A phenylalanine at the end of a helix, next to a histidine and a short loop, is the landmark of this site on a carrier domain-containing protein from Pseudomonadota. The binder is a nanobody, and residues are numbered sequentially along each chain, without an antibody numbering scheme. Every structure and binding effect described here is computed rather than measured.

Target sequence: MRTEIEKLLIDAIEEQNLYLDEPVDLSMGNDAALYSDVGNLDSLSLITIIADIEKHILTHFSVQLRLANERDLNISNSPFSTLGSMLNYIDSKLSATLQLECDVA

Starting nanobody: QVQLQESGGGLVQPGGSLRLSCAASGFTFSDYVMSWVRQAPGEGREWVSYISKYGDWTYYADSVKGRFTIARDNVKNTLYLLMDSLKSDDTAVYYCARIPPELSESGRHKGDFVWGQGTQVTVSS

Modelled complex:
């Protein structure tokens, strides 16, 4: 559940680490910096990670998840700034999407 | 003749357990993501849990995490919900739902859900 989503996110980040000049350091756990002034993800690597997560959620749950809009990609106030904040955001968006689909069914 | 038939509901005391079943027929069960959804009296529907086609991925609403377990048997075409540590707030009609594929040419939606008749779960002291 959140553990499976956490594994998915960590795996996606580690894939990007193969291509980043400075890999993301995940040793800080939920406080690990991602897409922030001190984090190592740029917008391209972030969008790639987001696309991978959306693809896996669609595959496993048949749900179109939309994790980011233009405001979310603004580095100064992004929900993707740390591992913990990104996980919370993914969980919140998925839960809201599932509830919306349940309501309109 | 797509059908989902829920069973296993009943009256239990708080802290009790129930096992719900959903018998599927008229379609290839293993091709579909399945879900449990519940509706308490006077409330809207609340999603409870989702399970992937092969059962290897599950997702639970926060209100039931750690207490409920979703499972499927693709040989018997049956979906299950194991409910432990039941609370009065779990009182609802529980529905089995077949989740439509998301990526249809038309952007698919909601009207493609298939629901069962529901089974009543009542948790009362």
């Amino acid at each position: 559940m959140r553990t499976e989503i956490e594994k998915l996110l960590i795996d996606a980040i580690e894939e990007q680490n193969l291509y980043l000049d400075e890999p993301v350091d995940l040793s800080m756990g939920n406080d690990a910096a991602l897409y922030s002034d001190v984090g190592n993800l740029d917008s391209l690597s972030l969008i790639t990670i987001i696309a991978d997560i959306e693809k896996h959620i669609l595959t496993h749950f048949s749900v179109q998840l939309r994790l980011a809009n233009e405001r979310d990609l603004n580095i100064s106030n992004s929900p993707f700034s740390t591992l913990g904040s990104m996980l919370n955001y993914i969980d919140s968006k998925l839960s809201a999407t599932l509830q919306l689909e349940c309501d309109v069914a | 003749q797509v059908q989902l038939q829920e069973s296993g509901g009943g009256l239990v005391q708080p802290g009790g357990s129930l096992r719900l079943s959903c018998a599927a027929s008229g379609f290839t069960f293993s091709d579909y993501v399945m879900s449990w959804v519940r509706q308490a009296p006077g409330e809207g529907r609340e999603w409870v849990s989702y399970i992937s086609k092969y059962g290897d991925w599950t997702y639970y609403a926060d209100s039931v995490k750690g207490r409920f377990t979703i499972a499927r048997d693709n040989v018997k075409n049956t979906l299950y919900l194991l409910m432990d540590s039941l609370k009065s707030d779990d009182t609802a009609v529980y529905y089995c739902a077949r989740i439509p594929p998301e990526l249809s040419e038309s952007g698919r939606h909601k009207g493609d859900f298939v629901w069962g008749q529901g089974t009543q779960v009542t948790v009362s002291s």

That landmark is target Phe61. In the starting model it is surrounded by the binder's Val33 from CDR1 and Tyr50, Trp57 and Tyr59 from CDR2. The binder's framework and CDR3 lie along the target's C-terminal helix. Each round makes replacements in the parent sequence, meaning the best design so far, and is judged against it.

Suppose K110V is introduced into the binder. What happens to its binding?

Prediction: It likely improves. Lys110, in CDR3, only grazes target Val104 and Ala105, and valine makes no lasting contact with the target, so direct contacts do not explain the gain. A branched, uncharged side chain may suit the loop's shape better. K110V joins the parent sequence.

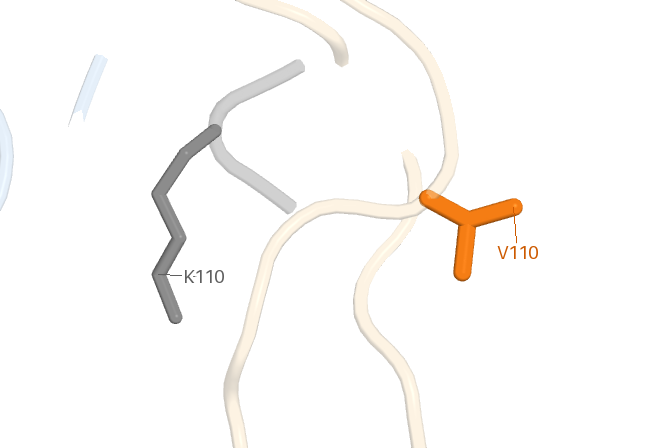
K110V, with the old binder laid onto the new pose, the old side chain gray and the new one orange; target residues, blue in close-ups, are too distant to be drawn here. The close-ups each come from a single predicted structure, whose polar contacts are dashed; only those that persist from model to model count as bonds in the text.

Would the Y50Q+F113Q variant outcompete the parent sequence for the target?

Prediction: No, it plausibly loses by a wide margin. In the parent, binder Tyr50 rests against target Phe61 and Leu98, while Phe113 in CDR3 covers target Ala105. With two glutamines, the binder cannot be placed reliably. Trading aromatic rings for flexible polar amides probably strips away nonpolar packing, though the cost cannot be divided between the replacements.

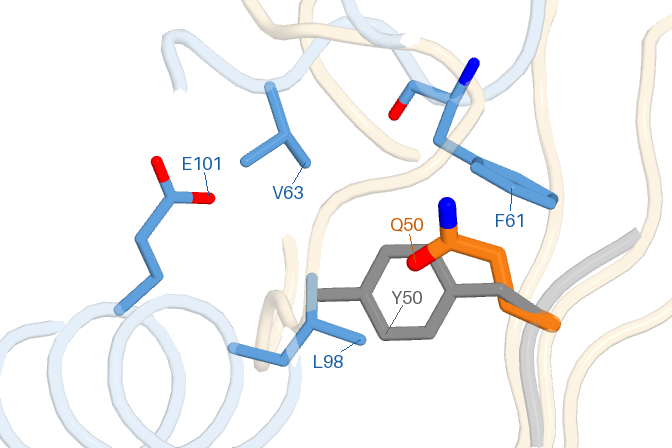
Y50Q, with the variant laid onto the earlier pose, beside target Phe61, Val63, Leu98 and Glu101.

After the G107S replacement, does binding to the target go down?

Prediction: Yes, it goes down sharply. Gly107 in CDR3 brushes target Gln64, whereas serine holds no stable contact. Nearby, binder Leu103 leaves target Leu58 for Glu101 and forms backbone hydrogen bonds with Ser62 and Gln64. Binder Val33 loses target Ser62, and binder Tyr59 loses target Ile5. Glycine may permit a loop shape that serine disfavors, with the new bonds failing to repay the lost packing.

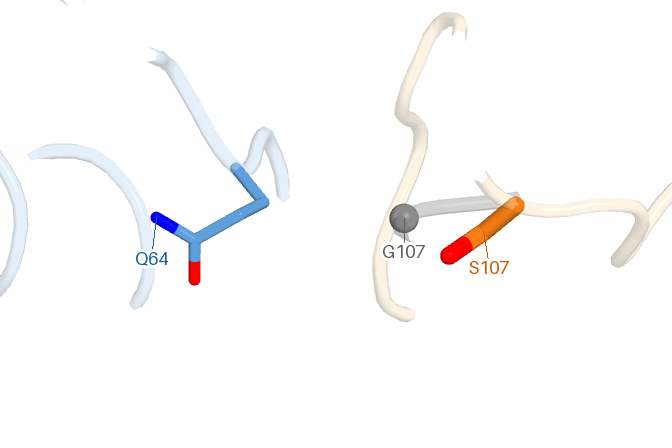
G107S beside target Gln64.

In which direction does Y50L+L103T push binding?

Prediction: Downward. Leucine at binder position 50 still meets target Phe61 and Leu98. In CDR3, Leu103 lies against target Leu58 and Gln64; threonine instead hydrogen-bonds to the backbone of Ser62 and Gln64 and touches Glu101. New contacts elsewhere, including with target Met1 and Arg66, do not rescue the variant. Both replacements shrink a packing side chain, and either could be responsible.

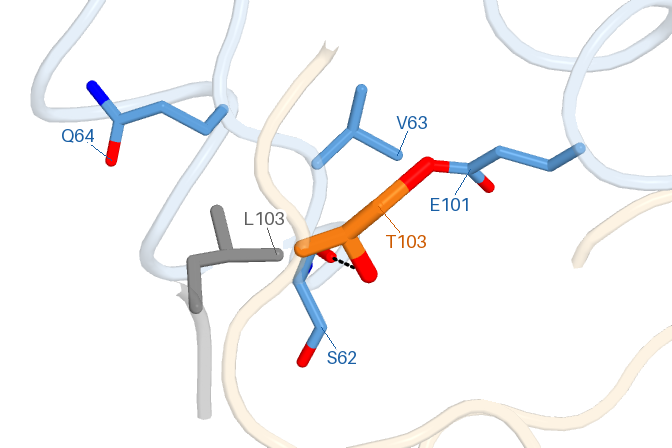
L103T, with the old binder laid onto the new pose, near target Ser62, Val63, Gln64 and Glu101.

Does the Y54T+E105L variant lose or gain affinity relative to the parent sequence?

Prediction: It loses affinity. Neither Tyr54 in CDR2 nor Glu105 in CDR3 has a consistent partner on the target, and Thr54 finds none either. Leu105 does reach target Thr97 and Glu101, but binder Leu103 comes away from target Leu58 and Gln64. The new leucine may draw the loop out of position, although an indirect effect of Y54T cannot be excluded.

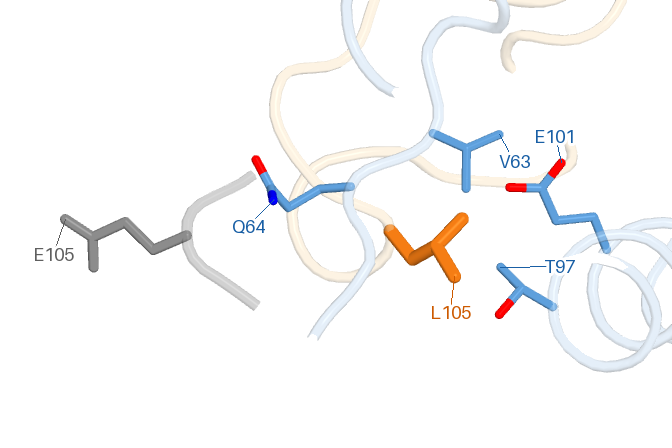
E105L, with the old binder laid onto the new pose, near target Val63, Gln64, Thr97 and Glu101.

Suppose the binder receives L103N. What happens to its binding?

Prediction: It probably weakens a great deal. The leucine's packing against target Leu58 and Gln64 disappears, and the nanobody adopts a different pose, in which Asn103 merely skims target Asp21. Asparagine is close to leucine in size but polar, which suggests that hydrophobic character here helps hold CDR3 on the site.

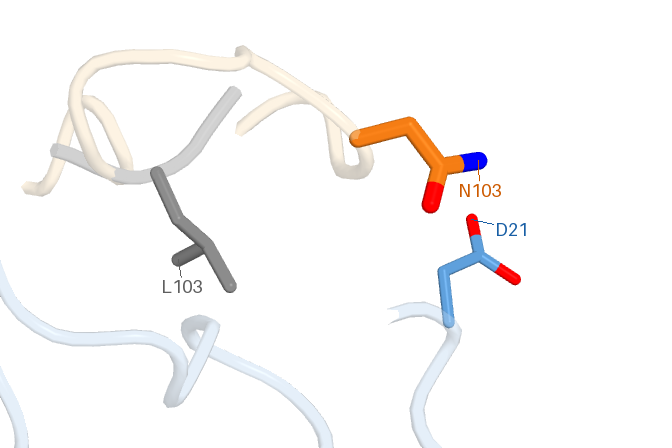
L103N, with the old binder laid onto the new pose, beside target Asp21.

Would the V33Y variant outcompete the parent sequence?

Prediction: No, it plausibly falls far behind. Binder Val33 fits against target Phe61 and Ser62. Tyrosine keeps both, adds packing with His60 and hydrogen-bonds to the backbone of target Thr59 and His60. However, binder Ser52 loses His60, and binder Leu103 loses Leu58 and Gln64. The large ring seems to win its contacts by displacing the neighboring loops.

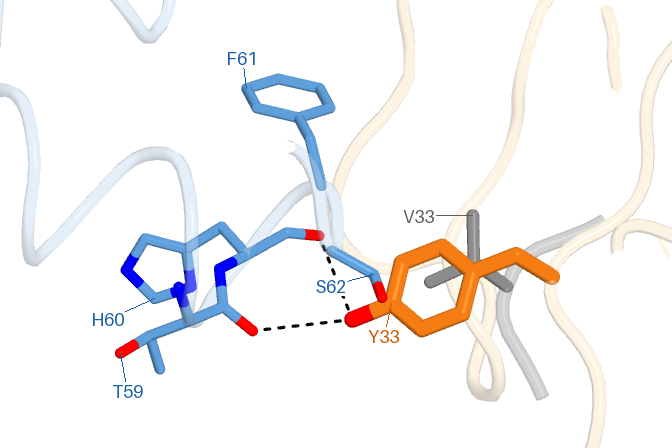
V33Y beside target Thr59, His60, Phe61 and Ser62.

With Y59N+H109R in place, does binding go down?

Prediction: Yes, steeply. Binder Tyr59 spans a hydrophobic patch of target Ile5, Phe61, Leu94 and Leu98, and hydrogen-bonds to Asp91 and Ser95. Asparagine touches only target Met1 and Phe61. In CDR3, Arg109 turns the histidine's hydrogen bond with target Glu101 into a salt bridge and also bonds to the Ser62 backbone. Uncovering the patch is a plausible cause of the loss, but the pair does not isolate it.

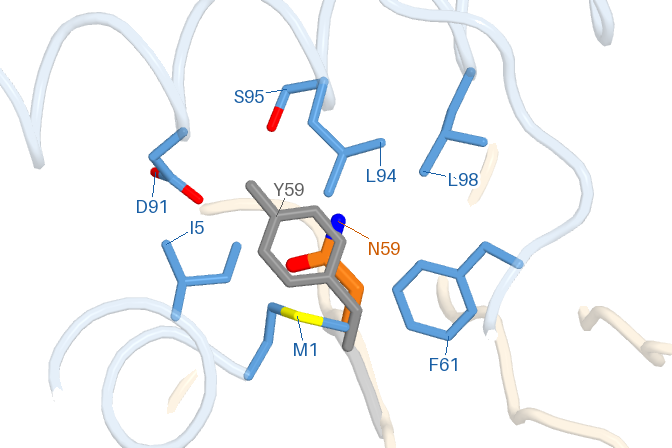
Y59N among target Met1, Ile5, Phe61, Asp91, Leu94, Ser95 and Leu98.

In which direction does F113Y push binding?

Prediction: Nowhere; it stays about level. The binder's ring still covers target Ala105, and its new hydroxyl hydrogen-bonds to target Glu101. Such a bond may do little more than replace those that both groups make with water. The parent sequence keeps Phe113.

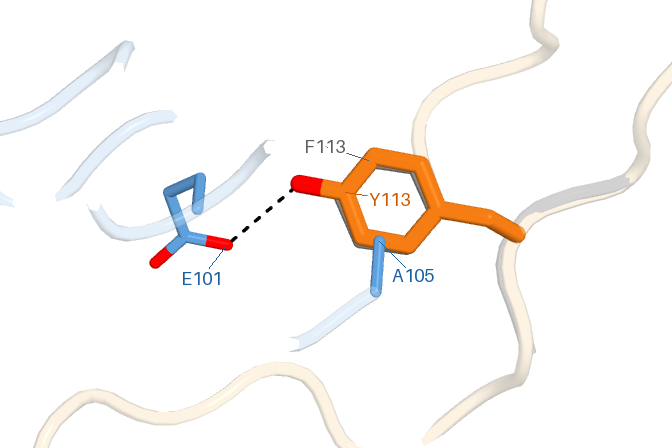
F113Y beside target Glu101 and Ala105.

Does the F113L variant lose or gain affinity relative to the parent sequence?

Prediction: It loses affinity. Leucine at binder position 113 gives up target Ala105 and makes only glancing contact with Glu101. Since phenylalanine and tyrosine fare alike, the reach and flat face of a ring appear to matter more than hydrophobicity alone.

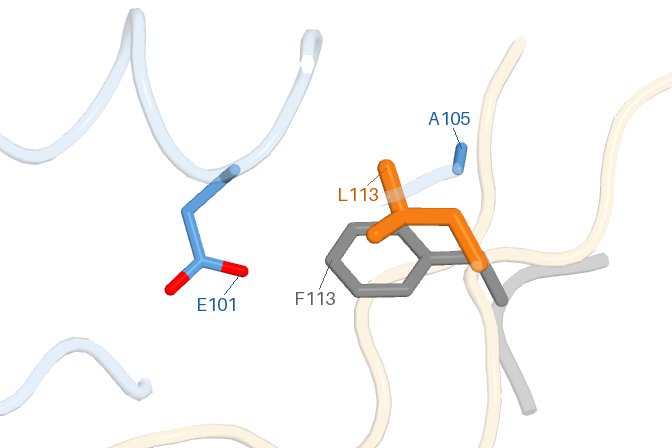
F113L beside target Glu101 and Ala105.

Suppose I99T is introduced. What becomes of binding?

Prediction: It probably weakens severely. Ile99 in CDR3 only lightly touches target Phe61 and Ser62. Threonine has no persistent target contact, and binder Val33 loses Ser62. These small changes hardly explain so large a drop; isoleucine may support the binding loops from within the nanobody.

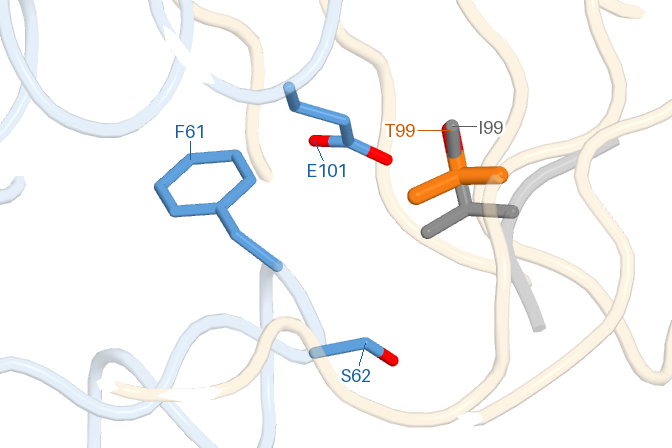
I99T near target Phe61, Ser62 and Glu101.

Would V33L+D56E outcompete the parent sequence for the target?

Prediction: No, it plausibly loses heavily. Binder Leu33 meets target Phe61 and Ser62 as valine does, and Glu56 in CDR2, like the aspartate, scarcely reaches target Glu4. Hydrogen bonds appear elsewhere with target Gln64 and Glu101, but binder Ser52 loses target His60, as with V33Y. Crowding at position 33 would fit both rounds, though D56E may contribute.

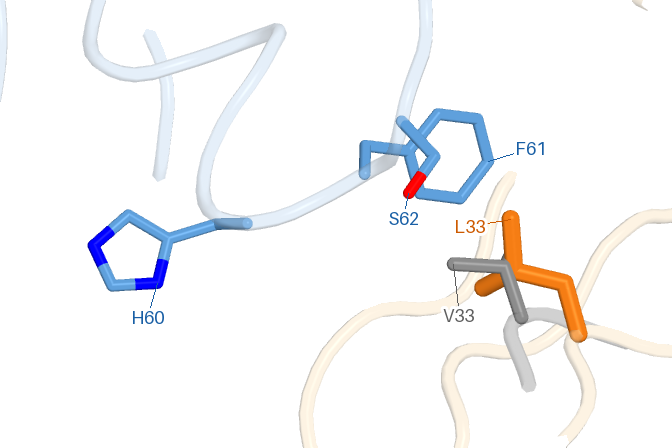
V33L beside target His60, Phe61 and Ser62.

After Y50M, is binding to the target lower?

Prediction: Yes, it goes down. Methionine keeps the tyrosine's partners, target Phe61 and Leu98. Binder Trp47 gains target Cys102, while binder Val33 loses target Ser62. A rigid ring probably fills this space better than a flexible chain, a reading consistent with the variants carrying leucine or glutamine here.

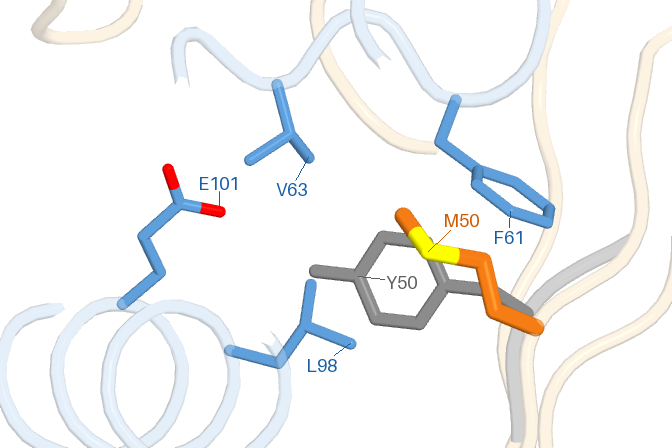
Y50M near target Phe61, Val63, Leu98 and Glu101.

Which way does I99Y push binding?

Prediction: Far downward. Binder Ile99 sits at the fringe of target Phe61 and Ser62, and with tyrosine there is no dependable model of the complex from which to read contacts. As both the smaller threonine and the larger tyrosine fare badly, the position may need a nonpolar side chain of about isoleucine's size.

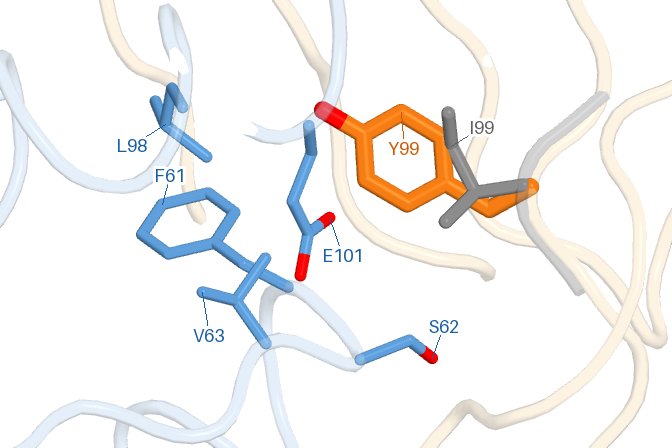
I99Y, with the variant laid onto the earlier pose, near target Phe61, Ser62, Val63, Leu98 and Glu101.

Relative to the parent sequence, does S52N+Y59F lose or gain affinity?

Prediction: It gains affinity. In CDR2, Asn52 keeps the serine's packing against target His60 and adds a hydrogen bond to it. Phe59 gives up the tyrosine's hydrogen bonds to target Asp91 and Ser95, yet still covers Ile5, Phe61, Leu94 and Leu98 and lies against Asp91. The ring thus seems more important than its hydroxyl, although either replacement, or both, could supply the gain. Both join the parent sequence.

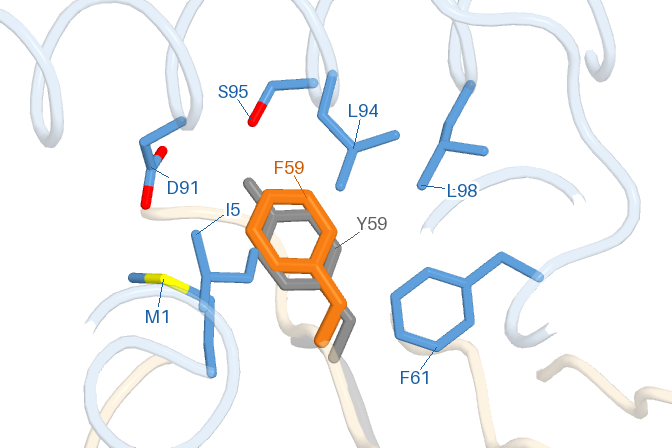
Y59F among target Met1, Ile5, Phe61, Asp91, Leu94, Ser95 and Leu98.

Suppose D56Y+G107E is introduced into this parent. What happens to its binding?

Prediction: It probably weakens drastically. Binder Asp56 makes only faint contact with target Glu4, as does binder Gly107 with target Gln64, Arg66 and Glu101. The variant has no trustworthy pose, so the cause is uncertain. Losing the glycine may distort CDR3, as suspected for G107S, but the bulky Tyr56 could also interfere.

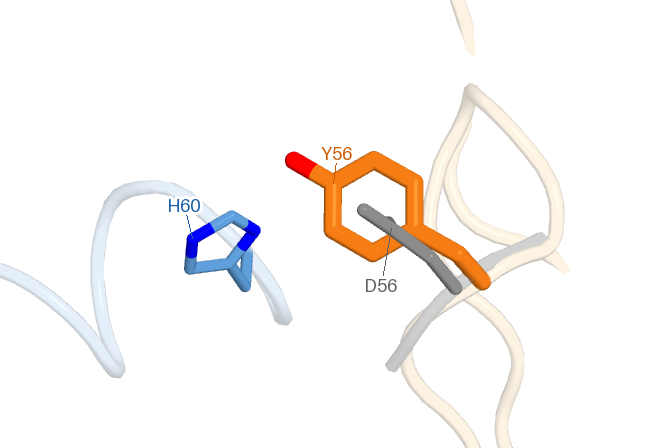
D56Y near target His60.

The best design overall carries S52N+Y59F+K110V. It is predicted to bind better than the starting nanobody, and its interface is modelled with confidence.

Final nanobody: QVQLQESGGGLVQPGGSLRLSCAASGFTFSDYVMSWVRQAPGEGREWVSYINKYGDWTFYADSVKGRFTIARDNVKNTLYLLMDSLKSDDTAVYYCARIPPELSESGRHVGDFVWGQGTQVTVSS

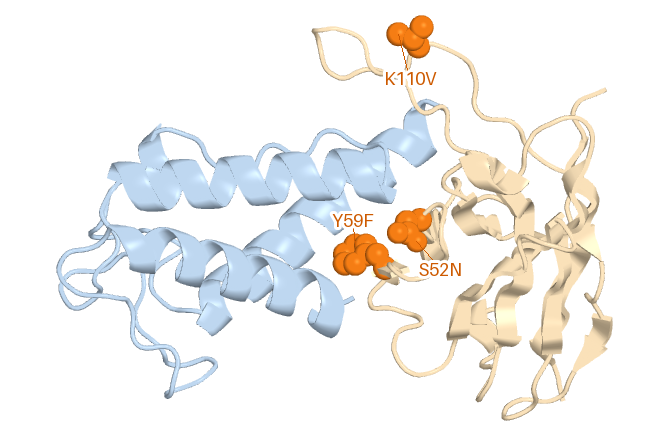
The whole final complex, with the target pale blue, the binder pale orange and the side chains changed by S52N+Y59F+K110V as orange spheres.

The predictions favor a binder that surrounds target Phe61 and its hydrophobic neighbors with aromatic rings at positions 50, 57 and 59, alongside a compact Val33. Phe59 does well when paired with Asn52, which hydrogen-bonds to target His60. The binder's Val37, Arg45 and Trp47 hold the target's C-terminal helix in the models, although they, like Trp57, go untested. In CDR3, the preferred features are isoleucine at 99, a hydrophobic Leu103 against target Leu58 and Gln64, glycine at 107, valine over lysine at 110, and an aromatic ring at 113 over target Ala105.

The same predictions argue against enlarging binder position 33, resizing 99, adding a side chain at 107, or exchanging the interface rings and Leu103 for smaller or more polar non-aromatic residues. On this target, extra hydrogen bonds are not expected to make up for disturbed hydrophobic packing.